Student: The target is a coat protein from Riboviria.

Target sequence: MPAMTNLLVKDDANPLVEMTFVPITDTPEPFWRTQIASIPFEGQMRLTQSVIKQKNGGYKITAKLEVPVMETLGASGTSYGYVAPAKVAYVTTAILSVFADKRSTIADRANTLKMMLGLIAGATSTTATGTMNGASAANVYQNSSAPFPLLFTSLVLAS

Starting binder: DSDDAAKELEKEIKETLEDGEEFIEENKDEGIGVLIVIIMAQIDADGKVRILRVLKFVFPHNN

Folding the sequences together gives this model.
Amino acid sequence: MPAMTNLLVKDDANPLVEMTFVPITDTPEPFWRTQIASIPFEGQMRLTQSVIKQKNGGYKITAKLEVPVMETLGASGTSYGYVAPAKVAYVTTAILSVFADKRSTIADRANTLKMMLGLIAGATSTTATGTMNGASAANVYQNSSAPFPLLFTSLVLAS
Amino acid sequence: DSDDAAKELEKEIKETLEDGEEFIEENKDEGIGVLIVIIMAQIDADGKVRILRVLKFVFPHNN
Repeated sequence: MPAMTNLLVKDDANPLVEMTFVPITDTPEPFWRTQIASIPFEGQMRLTQSVIKQKNGGYKITAKLEVPVMETLGASGTSYGYVAPAKVAYVTTAILSVFADKRSTIADRANTLKMMLGLIAGATSTTATGTMNGASAANVYQNSSAPFPLLFTSLVLAS
Repeated sequence: DSDDAAKELEKEIKETLEDGEEFIEENKDEGIGVLIVIIMAQIDADGKVRILRVLKFVFPHNN
């Protein structure tokens, strides 16, 4: 079983911000949380994973990421002086669930995962070696014109 | 917590769209090997859940 270690991932900001997901607990399910000093507890990002064997012997494999955004209420350039309490404005949650037949192999699941990740990253390959887009560059997904990044960033369907 | 984390993210988005529509009718005559469901949703400040995207990708058995 893999150990729970810090998981590092970069966002799509300019400049990029590297998030560290710190292990918090493995019970009832593995759970990681960011510990960003400038952000209150309720604004930290949360990551969990699970695998459930279903009654027909298939698998439901889930990864969930929660990304809160804090309200920016507070000091104004006006004469009000009012500072509102910090609170969560909204939480964006992404869930990826993979349902795999009991006969699926490691290769089946790995191939499917790799294809899915490439597609949602906006990969377009005209060669056998196709590569995933720009994980280390700023604003790659924000500026992408590929159908699947646009689906998530701009909420538009391909046509 | 924000209305019990928006009622446990609307009961984990209706139990992941009723367990992948019961893993698409129990593998639709064994032609389906893998289903991927991607859900992006948002809990607003009022504790309301809004589903932004649901994607389903069906992959056949390799054999």

All structures and outcomes here come from computation, not from experiment.

What would you expect from a binder with phenylalanine in place of Ala45 and isoleucine in place of Phe57?

Tutor: Expect roughly unchanged binding. Position 45 keeps its backbone hydrogen bond to target Ala89, a bond that needs no particular side chain. Ile57 still touches target Met116 but no longer reaches Phe148. The starting binder remains our working design.

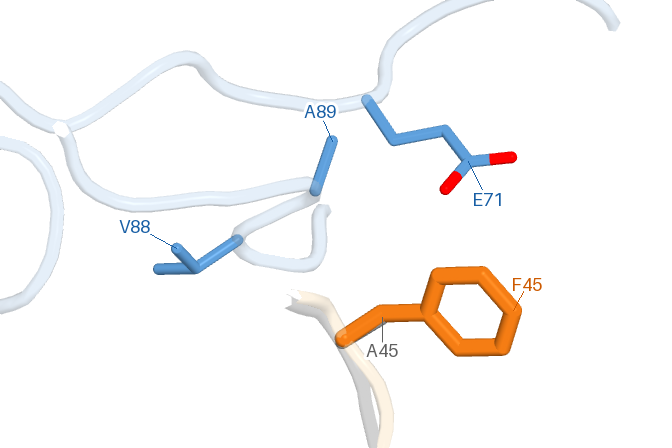
Phenylalanine in place of Ala45 near target Val88 and Ala89, with the old side chain gray, the new one orange and target residues blue. In every panel, a dashed line is a polar contact in that particular model; the text goes by what most predictions agree on, which may be fewer bonds.

Student: Should a mutant with aspartate in place of Glu22, lysine in place of Ile36 and methionine in place of Phe57 bind worse than the working design?

Tutor: Yes, it is predicted to be far worse, with no reliable bound structure. Ile36 normally sits against target Leu96, Val98, Thr112 and Met116. A charge on that largely nonpolar patch is a plausible cause, though the other changes may contribute.

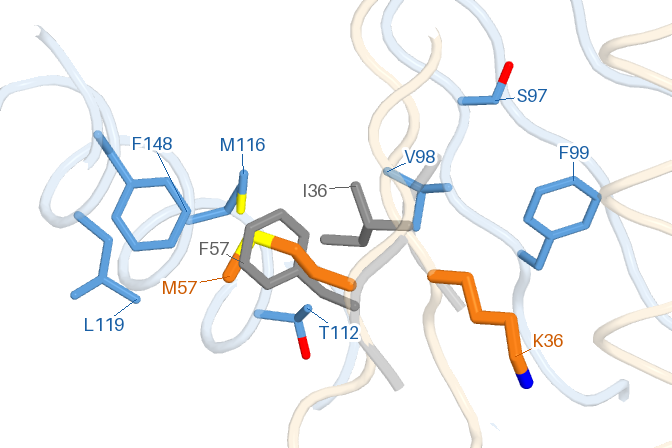
Lysine in place of Ile36 and methionine in place of Phe57, near target Val98, Thr112, Met116 and Phe148.

Student: Is binding preserved, improved or reduced with leucine in place of Gly33 and asparagine in place of Val37?

Tutor: Preserved, by prediction. Both positions keep their backbone bonds to the target. Leu33 adds contact with target Ser104 and Asp108, while Asn37 gives up valine's contact with target Phe99, so gains and losses may cancel.

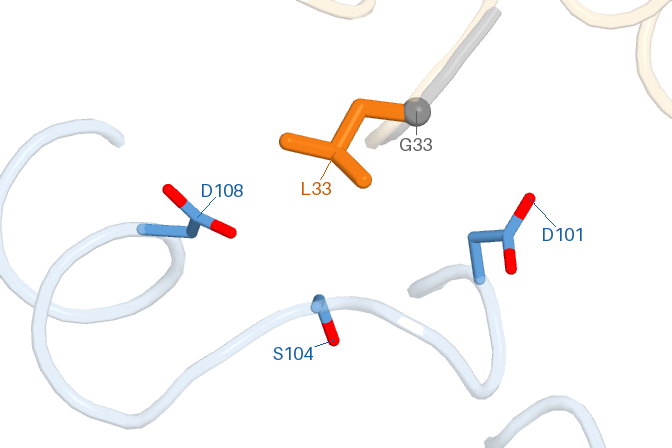
Leucine in place of Gly33, near target Asp101, Ser104 and Asp108.

Student: If we introduce methionine in place of Leu9, aspartate in place of Gly20 and methionine in place of Val37, should the binder improve?

Tutor: No, expect a large decline, and the mutant cannot be placed with confidence. In the working design, Leu9 rests on target Thr93, while Val37 touches target Phe99 and Gly20 grazes it. Extra bulk or charge beside that ring may fit poorly.

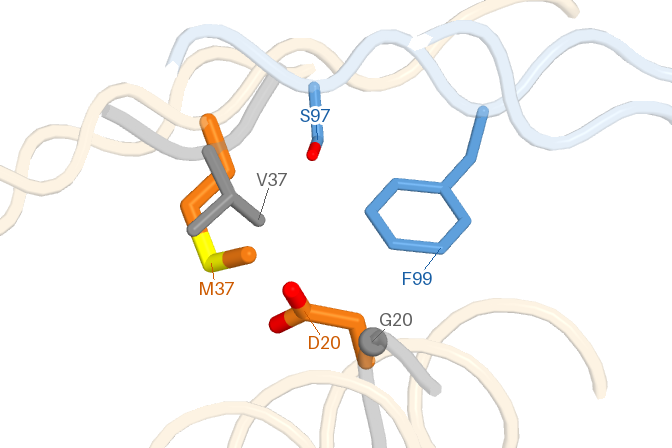
Methionine in place of Val37 and aspartate in place of Gly20, near target Ser97 and Phe99.

Student: True or false: aspartate in place of Glu26, leucine in place of Val34 and phenylalanine in place of Arg53 strengthen binding.

Tutor: True, predicted binding improves greatly. Where valine touches only target Thr112, the longer Leu34 also reaches Ala100 and Arg109. Phe53 loses arginine's hydrogen bond to the backbone of target Leu155, but stays against Leu151 and Leu155 and adds Phe152. Asp26, like the glutamate, only brushes target Asn56. Better nonpolar packing probably explains the gain, though no change is isolated. This becomes the working design.

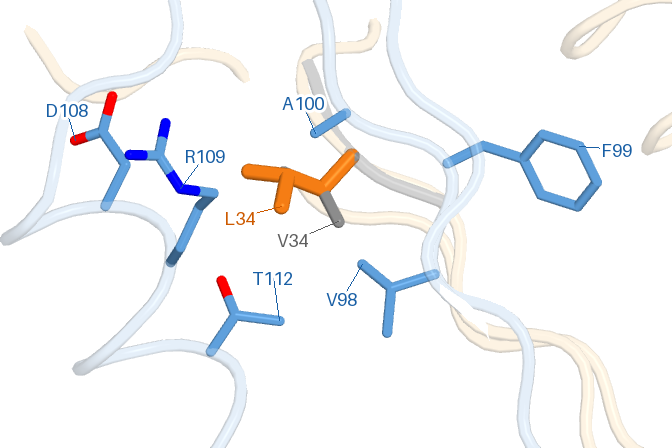
Leucine in place of Val34, near target Ala100, Arg109 and Thr112.

Student: Rate glutamate in place of Asp19 with lysine in place of Ile36 as positive, negative or null for affinity.

Tutor: Strongly negative, by prediction. Glu19 loses the salt bridge to target Lys60. Lys36 hydrogen-bonds to target Thr112 but lies against Val98 and Met116, and that bond probably cannot repay the cost of taking a charge out of water.

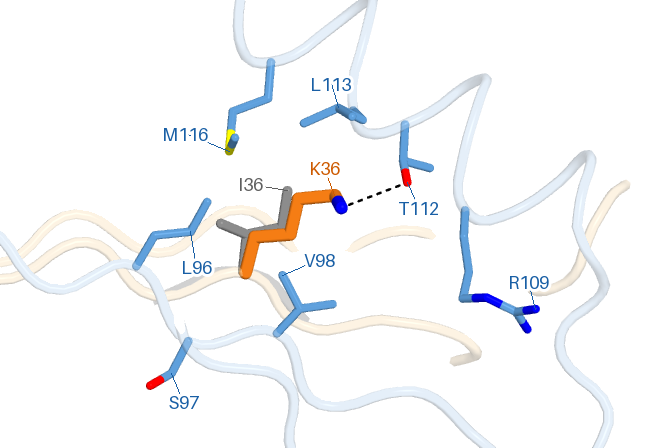
Lysine in place of Ile36, near target Val98, Thr112 and Met116.

Student: What would you expect from arginine in place of Ile38 and tyrosine in place of Gln42?

Tutor: Expect much weaker binding, with no dependable model of the complex. Ile38 lies on target Leu96 and Ile120, an oily setting that likely suits arginine poorly. Replacing Gln42 also removes the amide that hydrogen-bonds to target Thr92.

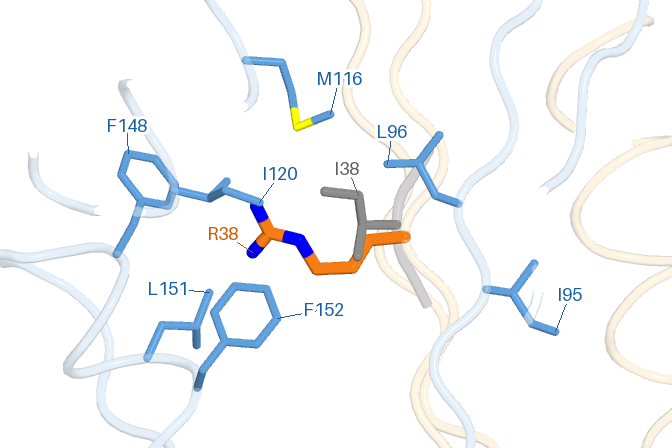
Arginine in place of Ile38, overlaid on the working design's pose near target Leu96, Met116 and Ile120.

Student: Should tryptophan in place of Leu35 and leucine in place of Phe57 make binding worse?

Tutor: Yes, it is modelled as worse. Trp35 keeps leucine's backbone bond and packing with target Phe99 and gains nothing. Leu57 loses target Ile120 and Phe148 and hardly reaches Met116. Either the added bulk or leucine's fit could be responsible.

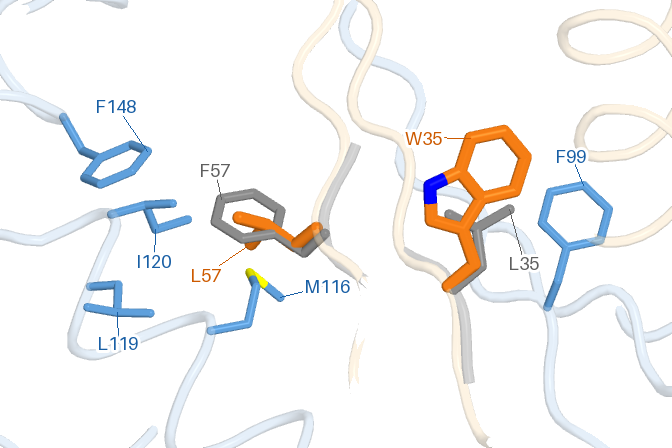
Tryptophan in place of Leu35 and leucine in place of Phe57, near target Phe99, Met116, Ile120 and Phe148.

Student: Is binding preserved, improved or reduced with leucine in place of Ile43 and phenylalanine in place of His61?

Tutor: Improved, in the prediction. Leu43 keeps the backbone bond to target Val91. Phe61 lies against target Asp101 and Arg103 without histidine's hydrogen bonds, while binder Asn27 now bonds to Asp101. Packing may be enough at 61 when another residue satisfies that aspartate. Both changes join the working design.

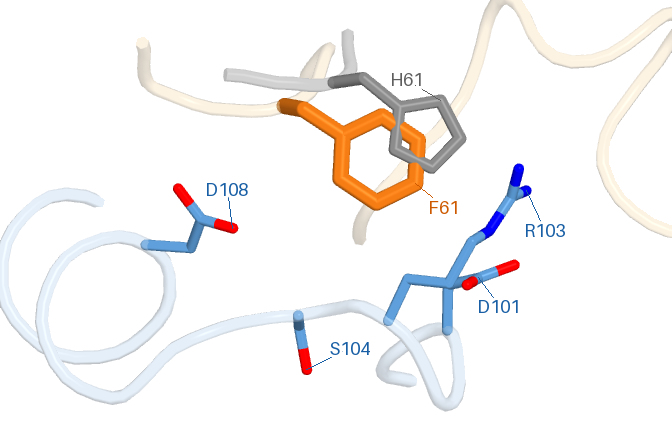
Phenylalanine in place of His61, near target Asp101 and Arg103.

Student: With arginine in place of Leu43 and arginine in place of Asn62, should we expect improvement?

Tutor: No, expect no meaningful change. Arg43 keeps its backbone bond and adds packing with target Val91, but sits near the like charge of target Arg46. Arg62 loses the backbone hydrogen bond to target Asp108 and forms no salt bridge in return.

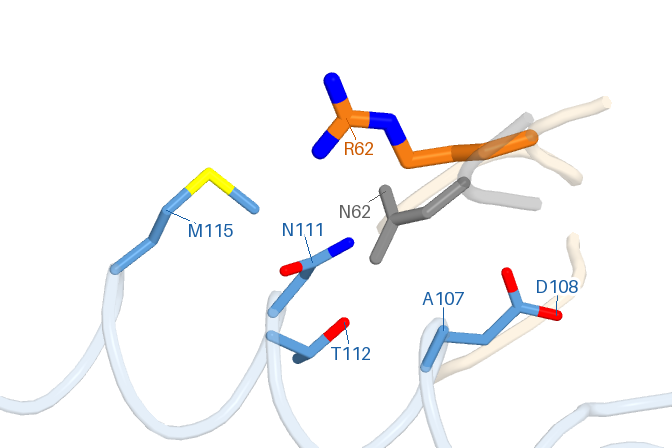
Arginine in place of Asn62, near target Asp108, Asn111 and Met115.

Student: True or false: tyrosine in place of Glu12 and valine in place of Phe23 strengthen binding.

Tutor: False; computed binding gets much weaker. Neither new residue holds a lasting contact. Gone are Glu12's salt bridge to target Lys64 and contact with Ile95, and Phe23's packing against target Phe99 and Ala100. Binder Leu9 and Thr16 lose contacts too, suggesting that this whole stretch shifts.

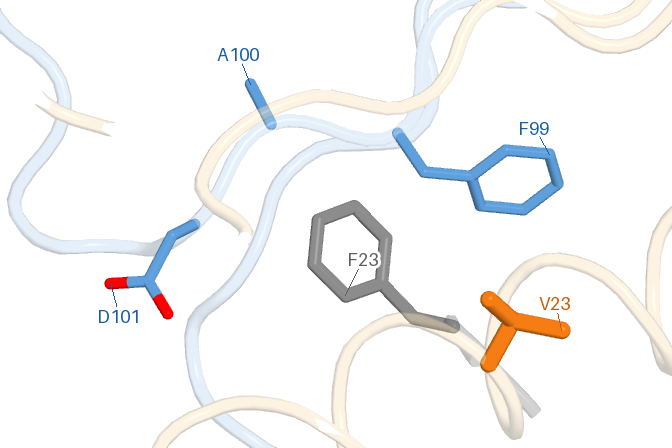
Valine in place of Phe23, near target Phe99, Ala100 and Asp101.

Student: How would you rate threonine in place of Leu9, glycine in place of Asn27 and valine in place of Leu55 for affinity?

Tutor: Negative, as modelled. Each side chain shrinks. Thr9 only skims target Thr93, Gly27 loses the hydrogen bond to target Asp101, and Val55 keeps target Phe148 but loses Leu151 and Phe152. Binder Glu30 also loses its salt bridge to target Arg103.

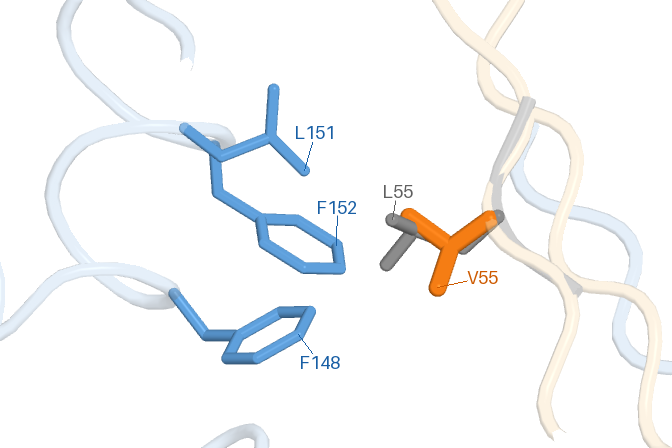
Valine in place of Leu55, near target Phe148, Leu151 and Phe152.

Student: What would you expect from serine in place of Ile36 and tyrosine in place of Asn62?

Tutor: Expect about the same binding. Ser36 retains only target Met116, while Tyr62 keeps its hold on target Asp108 and adds Asn111. Unless tyrosine masks a loss, position 36 seems to accept a small neutral residue more readily than a long charged one.

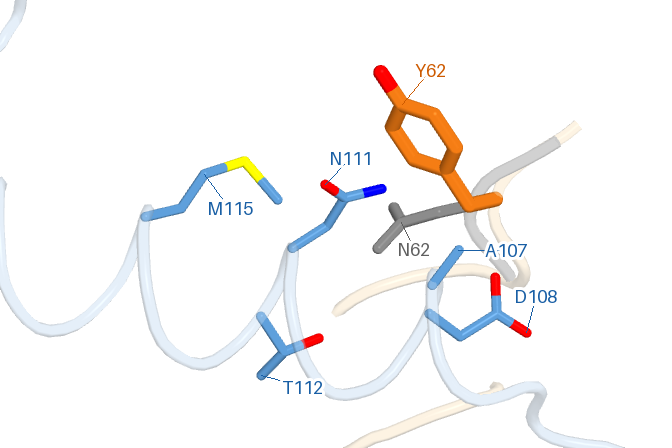
Tyrosine in place of Asn62, near target Asp108 and Asn111.

Student: Should a mutant with serine in place of Asp19, valine in place of Leu55 and tyrosine in place of Asn62 bind worse?

Tutor: No, it is predicted to bind about as well. Yet Ser19 loses the salt bridge to target Lys60, Val55 loses target Leu151 and Phe152, and Tyr62 has no stable partner here. The contacts don't explain this result, though it suggests these ones are dispensable.

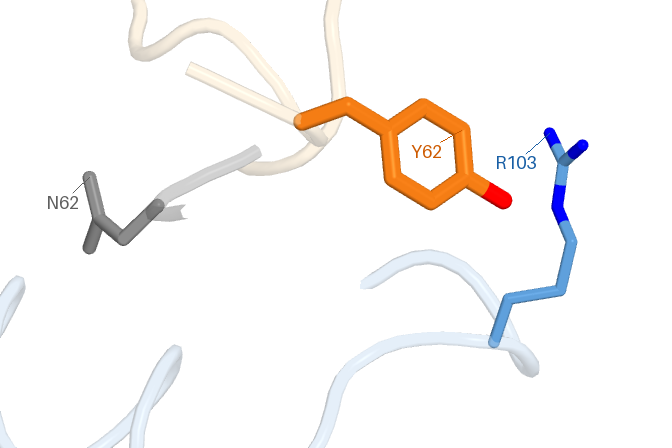
Tyrosine in place of Asn62, with target Arg103 and the working design overlaid on the mutant's pose.

Student: Is binding preserved, improved or reduced with aspartate in place of Glu30 and valine in place of Phe57?

Tutor: Improved, as computed. Asp30 keeps the salt bridge to target Arg103 with a shorter side chain. Val57 keeps target Met116 but loses Ile120 and Phe148. Meanwhile binder Ile38 trades target Ile120 for Phe152, and binder Leu52 reaches target Leu155. The strands may settle better, but neither change can take the credit alone. Both enter the working design.

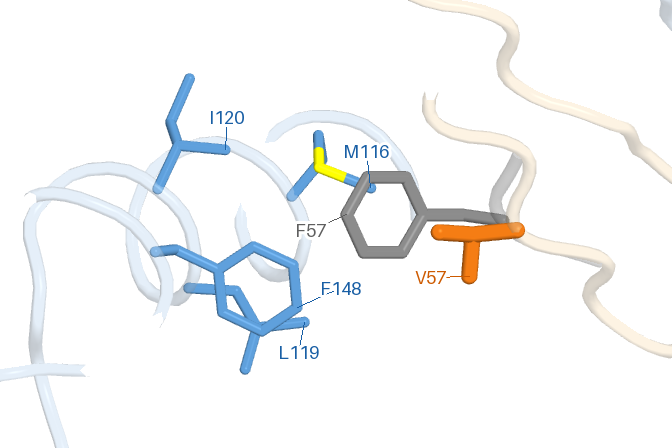
Valine in place of Phe57, near target Met116, Ile120 and Phe148.

Student: If we introduce tyrosine in place of Asp26 and leucine in place of Asn63, should the binder improve?

Tutor: No, expect a steep decline. Tyr26 finds no consistent contact, and Leu63 stays on target Met115 but loses the backbone hydrogen bond to Asn111. Binder Glu12, Thr16 and Asp19 also lose contacts, so the harm may be indirect.

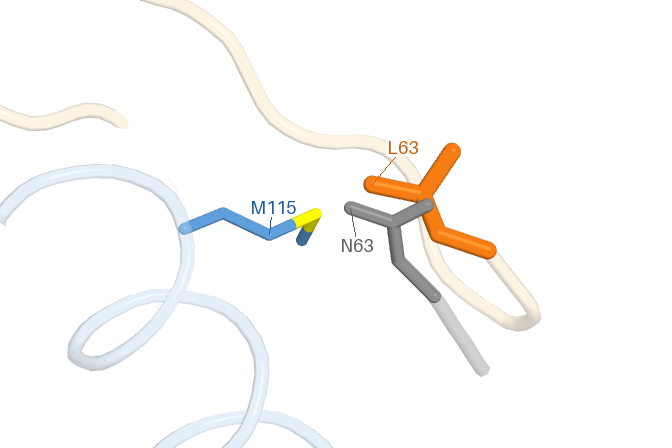
Leucine in place of Asn63, near target Met115.

Student: True or false: tyrosine in place of Gly33 and threonine in place of Ala45 strengthen binding.

Tutor: False; predicted binding is far weaker. Their backbone bonds to target Asp101 and Ala89 persist, and Thr45 adds packing against Ala89. Binder Asn62 loses its bond to target Asp108, but that hardly explains so large a drop.

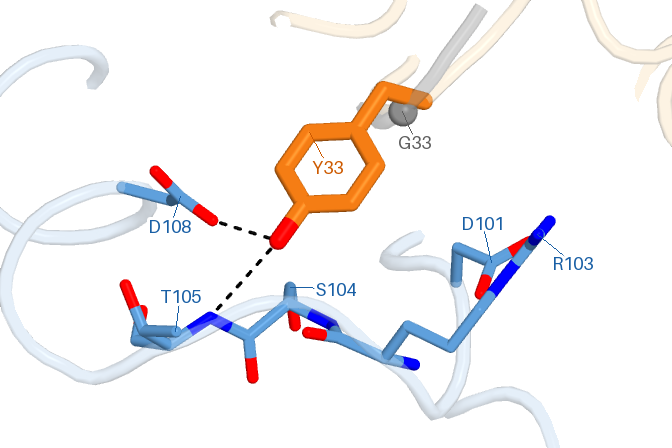
Tyrosine in place of Gly33, near target Asp101, Ser104 and Asp108.

Student: Rate aspartate in place of Glu12 with tyrosine in place of Phe53 as positive, negative or null.

Tutor: Negative for predicted affinity. Asp12 keeps the salt bridge to target Lys64 but loses Ile95. Tyr53 still meets target Leu151, Phe152 and Leu155, bringing a hydroxyl to a nonpolar patch. Either the shorter reach or the added polarity could be the cost.

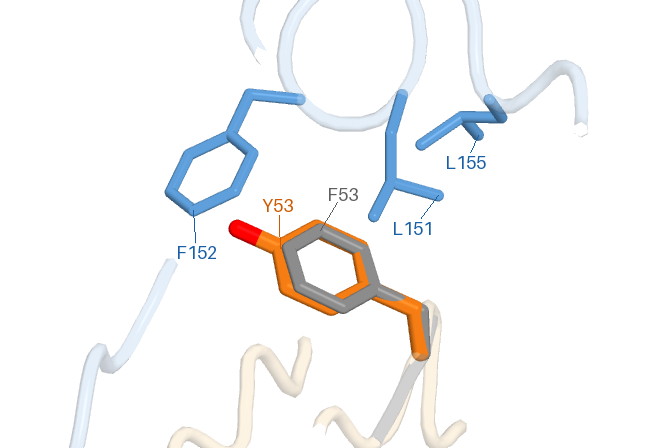
Tyrosine in place of Phe53, near target Leu151, Phe152 and Leu155.

Student: What would you expect from tyrosine in place of Gly20 and leucine in place of Ala45?

Tutor: Expect weaker binding. Tyr20 presses against target Phe99, and Leu45 against target Lys87, Val88 and Ala89. However, binder Val37 loses target Phe99, binder Asn27 its bond to target Asp101, and binder Asp30 its salt bridge to target Arg103. The new bulk seems to displace existing contacts.

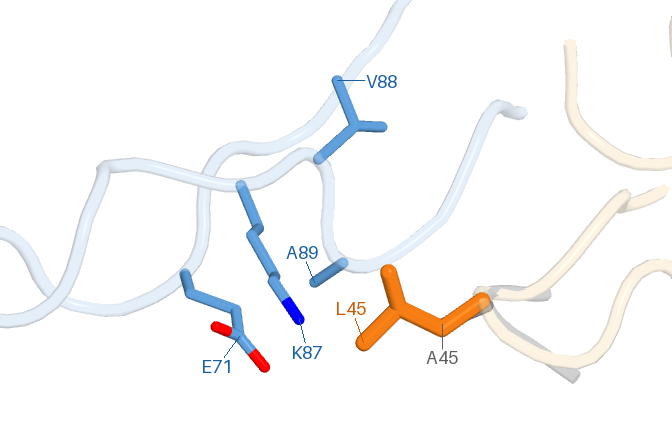
Leucine in place of Ala45, near target Lys87, Val88 and Ala89.

Student: Which design comes out best overall?

Tutor: The current working design: DSDDAAKELEKEIKETLEDGEEFIEDNKDDGIGLLIVIIMAQLDADGKVRILFVLKVVFPFNN

It carries Asp26, Asp30, Leu34, Leu43, Phe53, Val57 and Phe61. It is predicted to bind far better than the starting binder, and its interface is modelled with confidence.

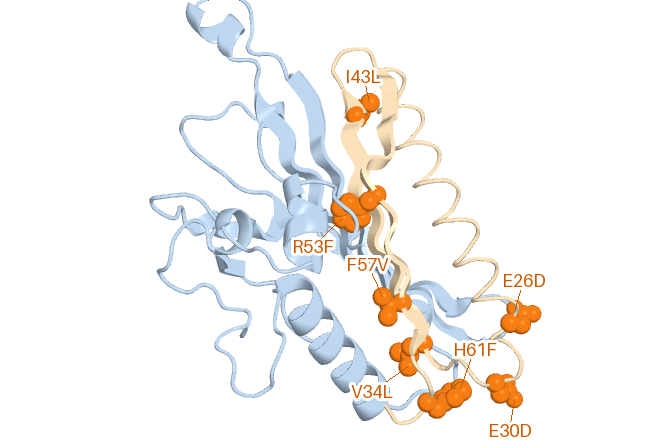
The final complex, with the target pale blue, the binder pale orange and side chains that differ from the start as orange spheres.

Student: So what does this target want from a binder?

Tutor: The predictions favor a binder strand, roughly positions 33 to 45, paired backbone to backbone with target Ala89 through Asp101. Around it they favor nonpolar side chains: Leu34 and Ile36 by target Thr112, Ile38, Met40 and Phe53 by target Phe152, Val57 on target Met116, and Phe23, Leu35 and Val37 on target Phe99. Fit seems to matter more than size, since position 57 does not need a ring.

Among the target's charged residues, they favor binder Glu12 reaching Lys64, Asn27 bonding to Asp101, an acidic residue at 30 facing Arg103, and Phe61 lying against the latter two. Positions 19, 55 and 62 appear more forgiving.

They disfavor positive charge at binder positions 36 and 38, bulk or charge at 20, and replacing Leu9, Glu12 or Phe23. Tyrosine at 26, 33 or 53 also accompanies weaker predicted binding. Every mutant combines changes, so each of these preferences remains an inference.